Scientist: What surface does the antibody cover on this target, the DUF1601 domain-containing protein from Coxiella burnetii?

Colleague: A mostly helical face, where acidic and basic side chains lie among glutamines and a pair of tyrosines. Every structure here is predicted, and every effect on binding is calculated from it rather than measured.

Scientist: The target sequence is: MGFNIFLIPIQCAIAKNVERLNPQGIANTLWTLATMNVRRRELEVQGLSDRLLDAVYYNAEQFNSQDIANTLWALAAMGMRWRELEEQGLSDRLLPRLKFF

The starting antibody Fv is: VH: EVQLVQSGAEVKKPGESLKISCKASGYDFTLFRIGWVRQMPGKGLEWMGIIVIYNSDTRYSPSFQGQVTISADKSISTAYLQWSSLKASDTAMYYCARARISSYALAYWGQGTLVTVSS VL: DIQMTQSPSSLSASVGDRVTITCQASQDIFLYLNWYQQKPGKAPKLLIYDADSLQTGVPSRFSGSGSGTDFTLTISSLQPEDIATYYCQQGPPTSPSTFGQGTKVEIK

Computed backbone of the complex, before any changes:
């Protein structure tokens, strides 16, 4: 596991801003982390994965279909399994939004 | 306006059970964490634990693990702190508090519930 | 288990003084340090979250700084209504939280 020297500024930026992100911001943040190959464990060290999932849950009713798709893709790319989403209550929160779009 | 209204003061004997409540209003109860804080007479604040309402995930301070139960009832927007068998050392003020989004920072506090356990 | 040590345990200062309270964590807690004010007979009030972010409605004379293990709460000009006990709290989402032991602030 190599140390990414740029990860600390990214972690700080997420920690300072996660509460203020709108649905697009949350989805884009997750998508960007996934495309940069930031691993789930690297986010878990500072509790940021839990904070991002809380932000998804808080904003779920405001997500459009693109936000949902980007979020689900990013979570899967970072190794999140469907059963984990169910345990966090996110599947119940997100599935009704998919049906409406 | 966010409000947390706690149940009234309790006077109990050692060995009795107790469940105190924290009723939330003014926001979507499921979206925020609720923490519990003890303050013994003349002492500082002690973090007891926190519950994530939407998935019921609960974390306890090691000092309180197995000593109390934190729970919630989403249908009535109420969090609970519960003892199966009270001790005299449980005499304290107990606060519930709602965290900020995605955080352990406790932004809104109940008025406190004084629990007195005396033989 | 993360220990939080506040300094000093108490202090007295004059109105208008700059007051500094420090909090030291036993291990790196990133920026996850919060500050609370508690007046006698009242519930605590959040002042600062995540090391340096001011809670809504808190006067700007309060500020926080630090990261890692060393954190500071500063009152730039102490006011009579600032008589209280101040607590730090470490609170990363991934571990149990702890409070410091408190700092009692009085006016001379």
């Amino acid at each position: 596991m190599g140390f990414n020297i740029f990860l600390i500024p990214i972690q700080c930026a997420i920690a300072k801003n996660v509460e203020r992100l709108n649905p697009q911001g949350i989805a884009n943040t997750l998508w960007t982390l996934a495309t940069m190959n930031v691993r789930r464990r690297e986010l878990e060290v500072q509790g940021l994965s839990d904070r991002l999932l809380d932000a998804v849950y808080y904003n779920a009713e405001q997500f459009n279909s693109q936000d949902i798709a980007n979020t689900l893709w990013a979570l899967a790319a970072m190794g999140m399994r469907w059963r984990e989403l169910e345990e966090q209550g996110l599947s119940d929160r997100l599935l009704p939004r998919l049906k409406f779009f | 306006e966010v409000q947390l209204v706690q149940s009234g003061a309790e006077v109990k004997k050692p060995g009795e059970s107790l469940k105190i409540s924290c009723k939330a209003s003014g926001y979507d109860f499921t979206l925020f964490r609720i923490g519990w804080v003890r303050q013994m007479p003349g002492k500082g604040l002690e973090w007891m634990g926190i519950i994530v309402i939407y998935n019921s995930d609960t974390r306890y301070s090691p000092s309180f693990q197995g000593q109390v139960t934190i729970s919630a009832d989403k249908s009535i927007s109420t969090a609970y702190l519960q003892w199966s068998s009270l001790k005299a050392s449980d005499t304290a003020m107990y606060y519930c508090a709602r965290a900020r989004i995605s955080s352990y920072a406790l932004a809104y506090w109940g008025q406190g519930t004084l629990v007195t356990v005396s033989s | 288990d993360i220990q939080m040590t506040q300094s000093p345990s108490s202090l007295s200062a004059s109105v208008g003084d700059r007051v500094t309270i420090t909090c030291q964590a036993s291990q790196d807690i990133f920026l996850y340090l919060n500050w609370y004010q508690q007046k006698p007979g009242k519930a605590p009030k959040l002042l600062i979250y995540d090391a340096d972010s001011l809670q809504t409605g808190v006067p700007s004379r309060f500020s926080g700084s630090g990261s890692g293990t060393d954190f500071t709460l500063t009152i730039s000009s102490l006011q009579p209504e600032d008589i209280a006990t101040y607590y730090c709290q470490q609170g990363p989402p991934t571990s149990p939280s702890t409070f410091g032991q408190g700092t009692k602030v009085e006016i001379k």

Numbering runs sequentially along each chain, not by an antibody scheme. The first step is light p.Ser53Asp in CDR-L2, where the serine only grazes target Lys16. What happens?

Colleague: Computed binding goes up, and this becomes the parent sequence. The aspartate forms salt bridges with target Lys16 and Arg20, so the gain plausibly comes from putting negative charge beside a basic patch. Heavy Ser102 also gains hydrogen bonds to target Glu19 and Arg51.

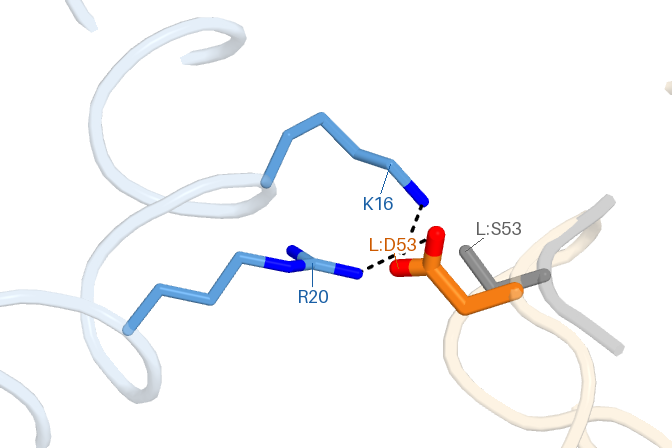
Light p.Ser53Asp is shown with target Lys16 and Arg20, with the old side chain gray, the new one orange and target residues blue. Dashes in these pictures mark polar contacts in a single prediction; the text counts only contacts that most of the models share.

Scientist: Heavy Leu31, in CDR-H1, rests against target Tyr57 and Tyr58. How does p.Leu31Phe fare?

Colleague: The calculation disfavors it, so leucine stays. Phenylalanine keeps both tyrosines and reaches target Arg93, while heavy Arg59 and light Pro93 pick up target Asp50. However, heavy Ser102 loses its newly gained hydrogen bonds. The larger ring may shift the antibody at the expense of those interactions.

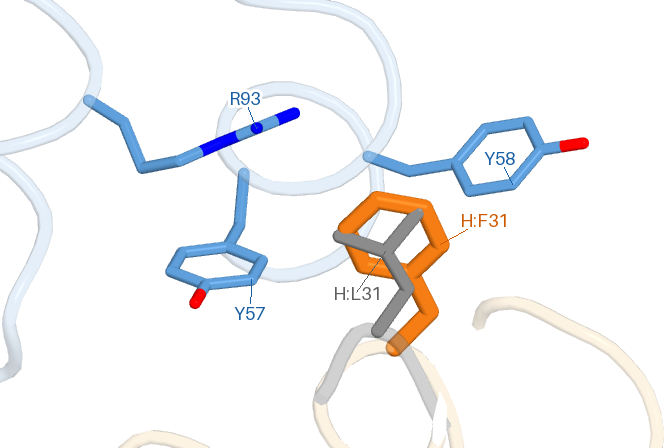
Heavy p.Leu31Phe is shown with target Tyr57, Tyr58 and Arg93.

Scientist: In CDR-L1, light Phe30 lies against target Gln11, Cys12, Ala15 and Gln46. What about p.Phe30Tyr?

Colleague: That variant is less likely to bind, by the model, and is set aside. Of those partners, tyrosine keeps only Gln46, though it adds target Ile8. Heavy Arg100 and Ser102 lose contacts too. The hydroxyl probably suits this spot poorly and displaces the ring.

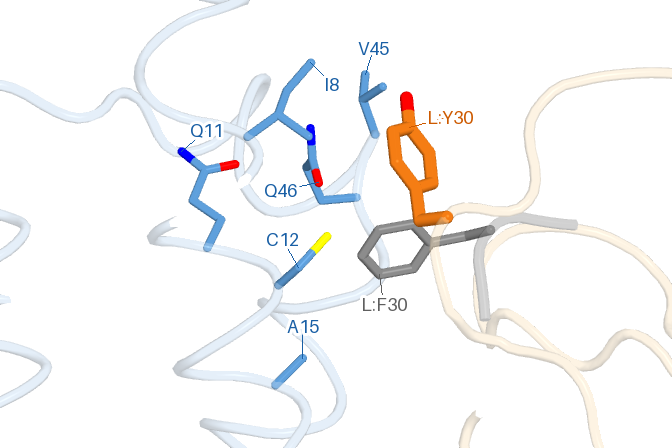
Light p.Phe30Tyr appears among target Ile8, Gln11, Cys12, Ala15, Val45 and Gln46.

Scientist: Heavy Ser103, in CDR-H3, just brushes target Glu19 and Arg51. What does p.Ser103Gly do?

Colleague: Computed binding is essentially unchanged, and the parent sequence keeps serine. Glycine makes only glancing contact with target Arg51 and Asp54. Next door, heavy Ser102 gains packing against target Asp54 but loses a backbone hydrogen bond to target Arg51. The side chain at 103 seems to contribute little.

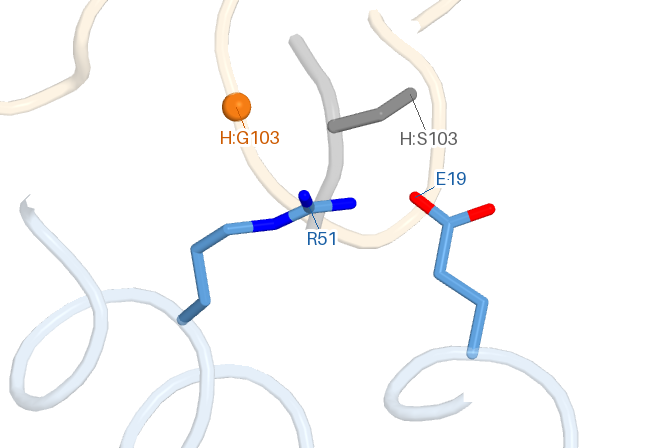
Heavy p.Ser103Gly is drawn beside target Glu19 and Arg51.

Scientist: Heavy Arg33, in CDR-H1, forms a salt bridge with target Asp54. Suppose the replacement is p.Arg33His.

Colleague: It is far inferior by the score, so arginine remains. Histidine offers that aspartate a hydrogen bond in place of the salt bridge. Heavy Ser102 also loses a hydrogen bond to target Arg51, and light Phe30 leaves target Ala15. Being shorter and mostly neutral, histidine is probably a poor substitute for the charge.

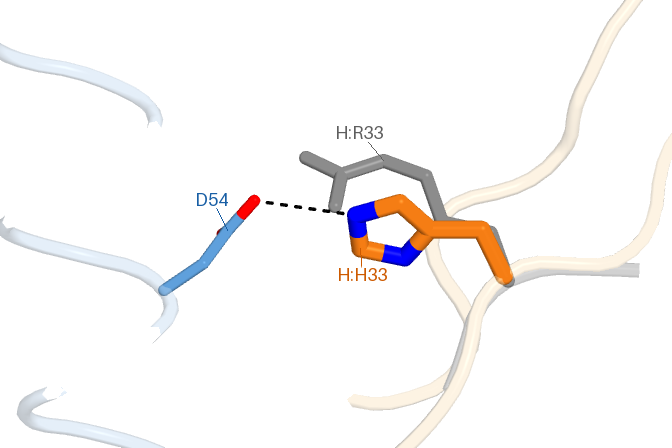
Heavy p.Arg33His is shown with target Asp54.

Scientist: Light Tyr32, in CDR-L1, sits against target Gln46 and Arg51 and hydrogen-bonds to the Gln46 backbone. How does p.Tyr32Trp compare?

Colleague: Computed binding goes down, and tyrosine is retained. Tryptophan preserves the backbone bond and presses against target Ala15, Leu48 and Arg51. Yet that arginine loses a hydrogen bond with heavy Ser102 and its contact with light Pro93, suggesting that the bulkier ring disturbs the arrangement around it.

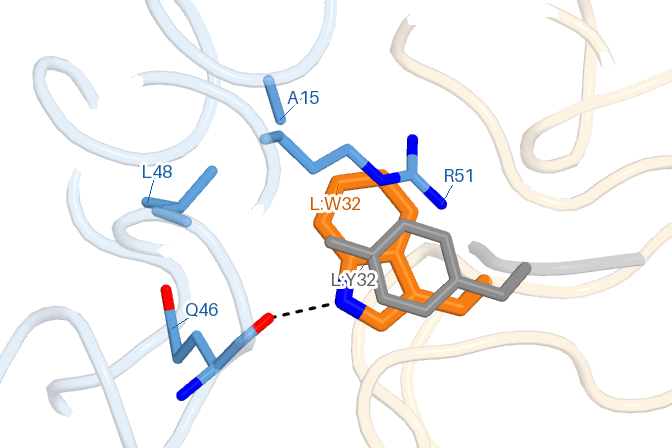
Light p.Tyr32Trp appears with target Ala15, Gln46, Leu48 and Arg51.

Scientist: Heavy Arg100, in CDR-H3, lies along target Glu19 and forms a salt bridge with it. What comes of p.Arg100Lys?

Colleague: It is disfavored by the calculation and is not carried forward. Lysine still touches the glutamate, but the salt bridge disappears, as does a hydrogen bond between heavy Ser102 and target Arg51. Positive charge alone is apparently insufficient here. Arginine's reach and broad guanidinium group may be what allow the pairing.

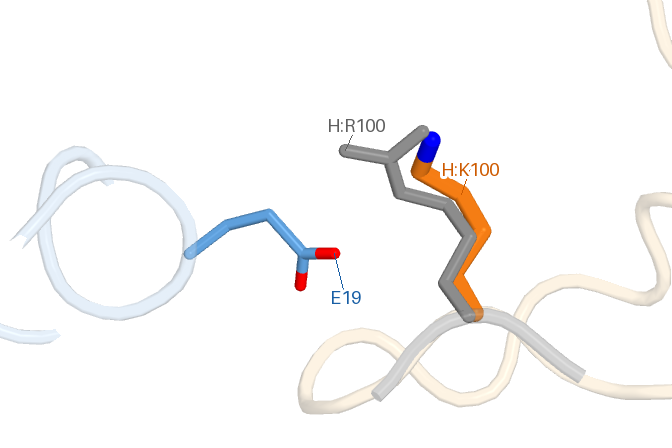
Heavy p.Arg100Lys is drawn beside target Glu19.

Scientist: Light Asp50, in CDR-L2, has a backbone hydrogen bond to target Lys16 and a salt bridge with target Arg51. What about p.Asp50Trp?

Colleague: By the model, it is far less likely to bind, so the parent sequence stands. The prediction cannot place the antibody reliably, which leaves no new contacts to describe. Removing a charge partner of target Arg51 and inserting a large ring could both contribute.

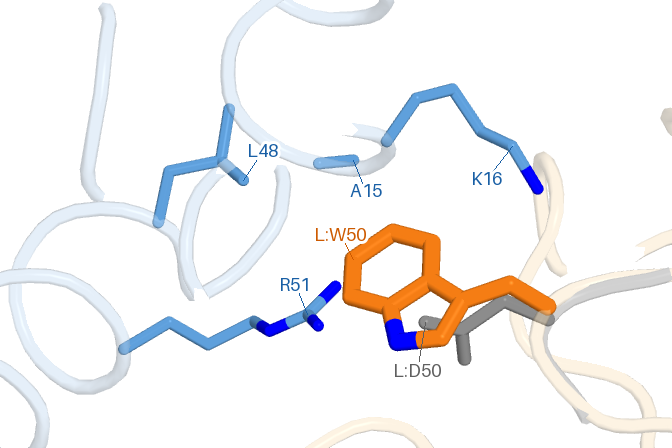
Light p.Asp50Trp is laid onto the parent sequence's pose, with target Ala15, Lys16, Leu48 and Arg51.

Scientist: Heavy Ser102, in CDR-H3, makes backbone hydrogen bonds to target Glu19 and Arg51, and nestles against that arginine with a further hydrogen bond. What does p.Ser102Asp give?

Colleague: A large drop in computed binding, so serine stays. No dependable binding geometry emerges. An acid near target Arg51 might look attractive, but target Glu19 and Asp54 are also close, so repulsion or crowding may outweigh the attraction.

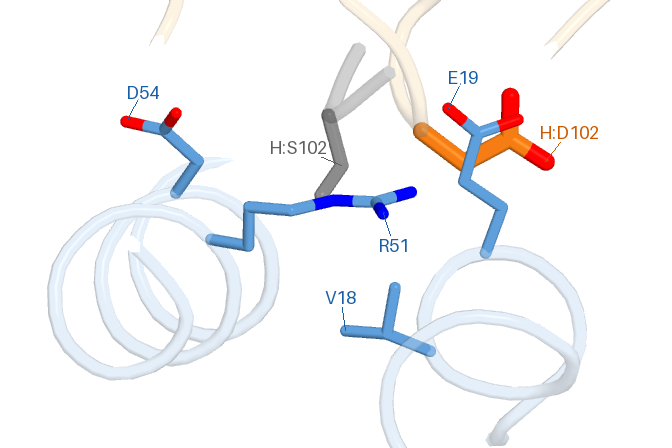
Heavy p.Ser102Asp is laid onto the parent sequence's pose, with target Val18, Glu19, Arg51 and Asp54.

Scientist: And heavy p.Ser102Asn, replacing the same serine between target Glu19 and Arg51?

Colleague: The calculation strongly disfavors it, and it is dropped. Again the antibody's placement is uncertain. Since asparagine is neutral, charge cannot explain both results. The simpler inference is that both side chains are too large for the space serine occupies.

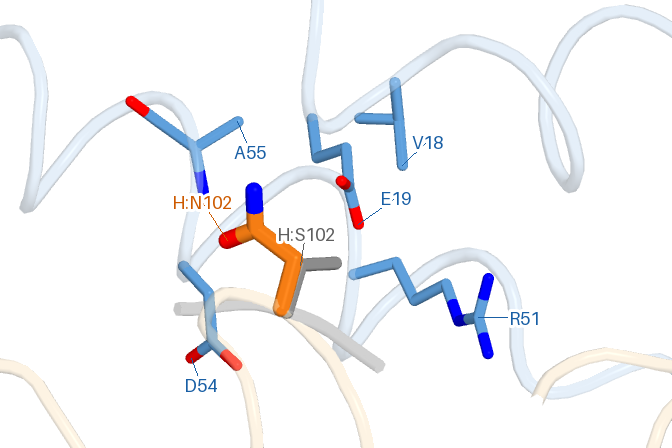
Heavy p.Ser102Asn appears with target Val18, Glu19, Arg51, Asp54 and Ala55.

Scientist: Back at heavy Arg33 and its salt bridge to target Asp54, how does p.Arg33Leu fare?

Colleague: Computed binding falls steeply, and arginine is kept. There is no trustworthy complex to inspect, but leucine cannot pair with a carboxylate. Together with the histidine result, this suggests that the position needs a long, positively charged side chain.

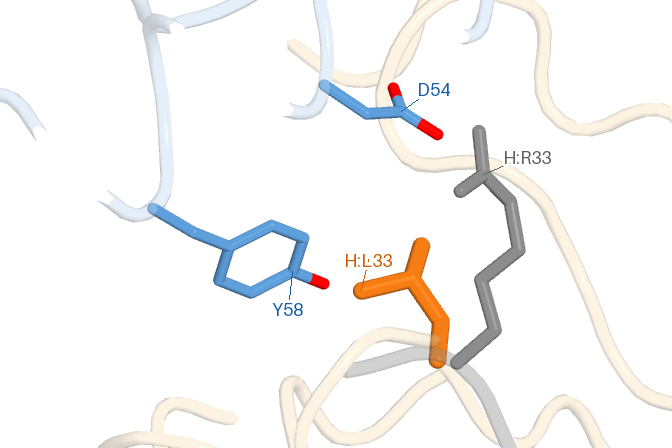
Heavy p.Arg33Leu is shown with target Asp54 and Tyr58.

Scientist: In the parent sequence, heavy Tyr54 of CDR-H2 touches target Tyr57, Gln88 and Gly89 and hydrogen-bonds to the Gln88 backbone. What happens with p.Tyr54Arg?

Colleague: It is superior by the score and becomes the parent sequence, with light Asp53 still in place. Arginine keeps the Tyr57 contact and the backbone bond, then adds another hydrogen bond to target Gln88 and a salt bridge with target Asp54. Heavy Ser102 now contacts that aspartate as well. Arginine probably helps by doing much of tyrosine's work while supplying a complementary charge.

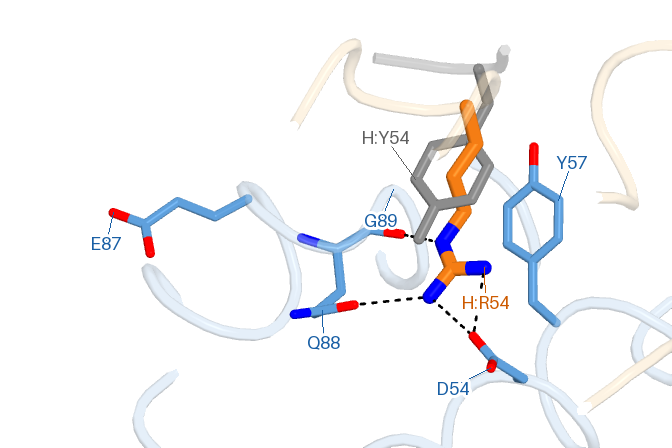
Heavy p.Tyr54Arg is drawn with target Asp54, Tyr57, Glu87, Gln88 and Gly89.

Scientist: Heavy Val52, also in CDR-H2, has no consistent contact with the target. What does the step to p.Val52Thr do?

Colleague: The variant is more likely to bind, by the model, so threonine joins the parent sequence. It makes no lasting target contact either, and heavy Ser102 loses its backbone hydrogen bond to target Arg51. The contacts do not explain this gain.

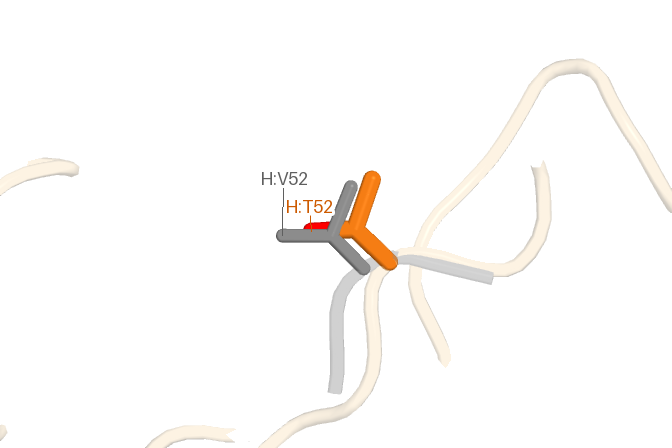
Heavy p.Val52Thr is shown with no target residue close enough to draw.

Scientist: Heavy Ser103 now makes a backbone hydrogen bond to target Glu19. What about p.Ser103Gln?

Colleague: That replacement is heavily disfavored by the calculation and is left out. Glutamine hydrogen-bonds to target Glu19 and leans on target Arg51, and heavy Arg59 gains a salt bridge with target Asp50. But heavy Ser102 loses its hydrogen bonds to target Glu19 and Arg51. Since glycine is tolerated in the earlier step, the likely problem is a long side chain taking over its neighbor's partners.

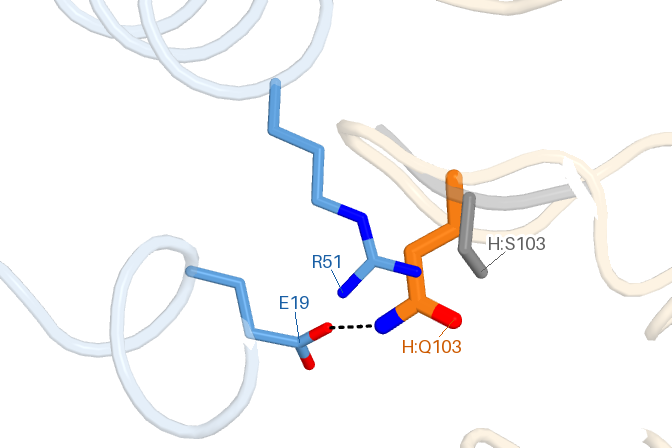
Heavy p.Ser103Gln appears beside target Glu19 and Arg51.

Scientist: Light Asp52, in CDR-L2, forms a salt bridge with target Lys16. How does p.Asp52Val compare?

Colleague: By the score it is far inferior, so aspartate stays. The model finds no convincing placement for this variant. Valine cannot make the salt bridge, which suggests that this pairing matters even with light Asp53 engaging the same lysine.

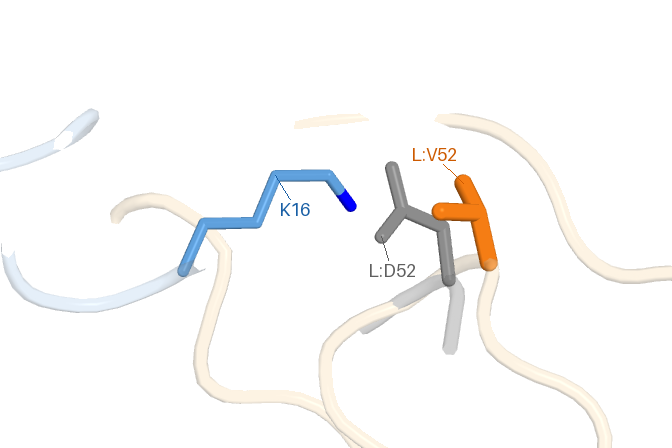
Light p.Asp52Val is shown with target Lys16.

Scientist: Which design comes out best overall?

Colleague: The one combining light p.Ser53Asp, heavy p.Tyr54Arg and heavy p.Val52Thr. By the model, it is far more likely to bind than the starting antibody, and its interface is predicted with confidence.

Its sequence is: VH: EVQLVQSGAEVKKPGESLKISCKASGYDFTLFRIGWVRQMPGKGLEWMGIITIRNSDTRYSPSFQGQVTISADKSISTAYLQWSSLKASDTAMYYCARARISSYALAYWGQGTLVTVSS VL: DIQMTQSPSSLSASVGDRVTITCQASQDIFLYLNWYQQKPGKAPKLLIYDADDLQTGVPSRFSGSGSGTDFTLTISSLQPEDIATYYCQQGPPTSPSTFGQGTKVEIK

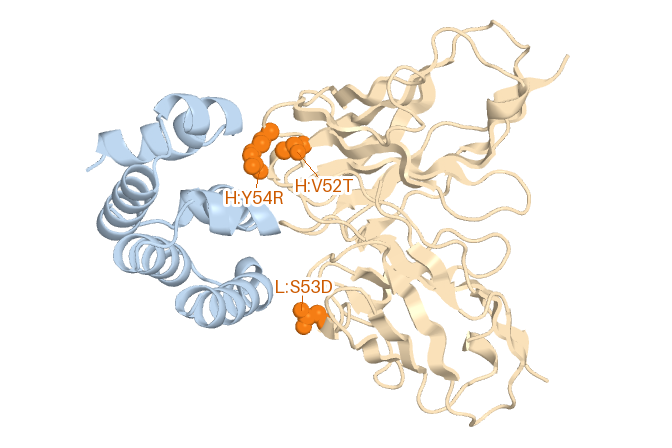
The whole final complex is shown with the target pale blue, the binder pale orange and the side chains that differ from the start as orange spheres.

Scientist: So what does this target want from a binder?

Colleague: The predictions favor charges matched patch by patch. On the light chain, that means Asp50 facing target Arg51, Asp52 facing target Lys16, and Asp53 reaching target Lys16 and Arg20. On the heavy chain, it means arginines at 33 and 54 for target Asp54, and at 100 for target Glu19.

They also favor small residues at heavy 102 and 103, especially a serine at 102 that can hydrogen-bond to target Glu19 and Arg51, and threonine over valine at heavy 52. For packing, the best model places heavy Leu31, Phe32 and Ile101 on the patch formed by target Tyr57 and Tyr58, and light Phe30, Leu31 and Tyr32 around target Ala15 and Gln46.

The predictions argue against giving up those salt bridges, lengthening the side chains at heavy 102 and 103, or adding bulk at heavy 31, light 30 or light 32. A larger residue can gain contacts of its own and still lower computed binding, probably by disturbing the hydrogen bonds around heavy Ser102.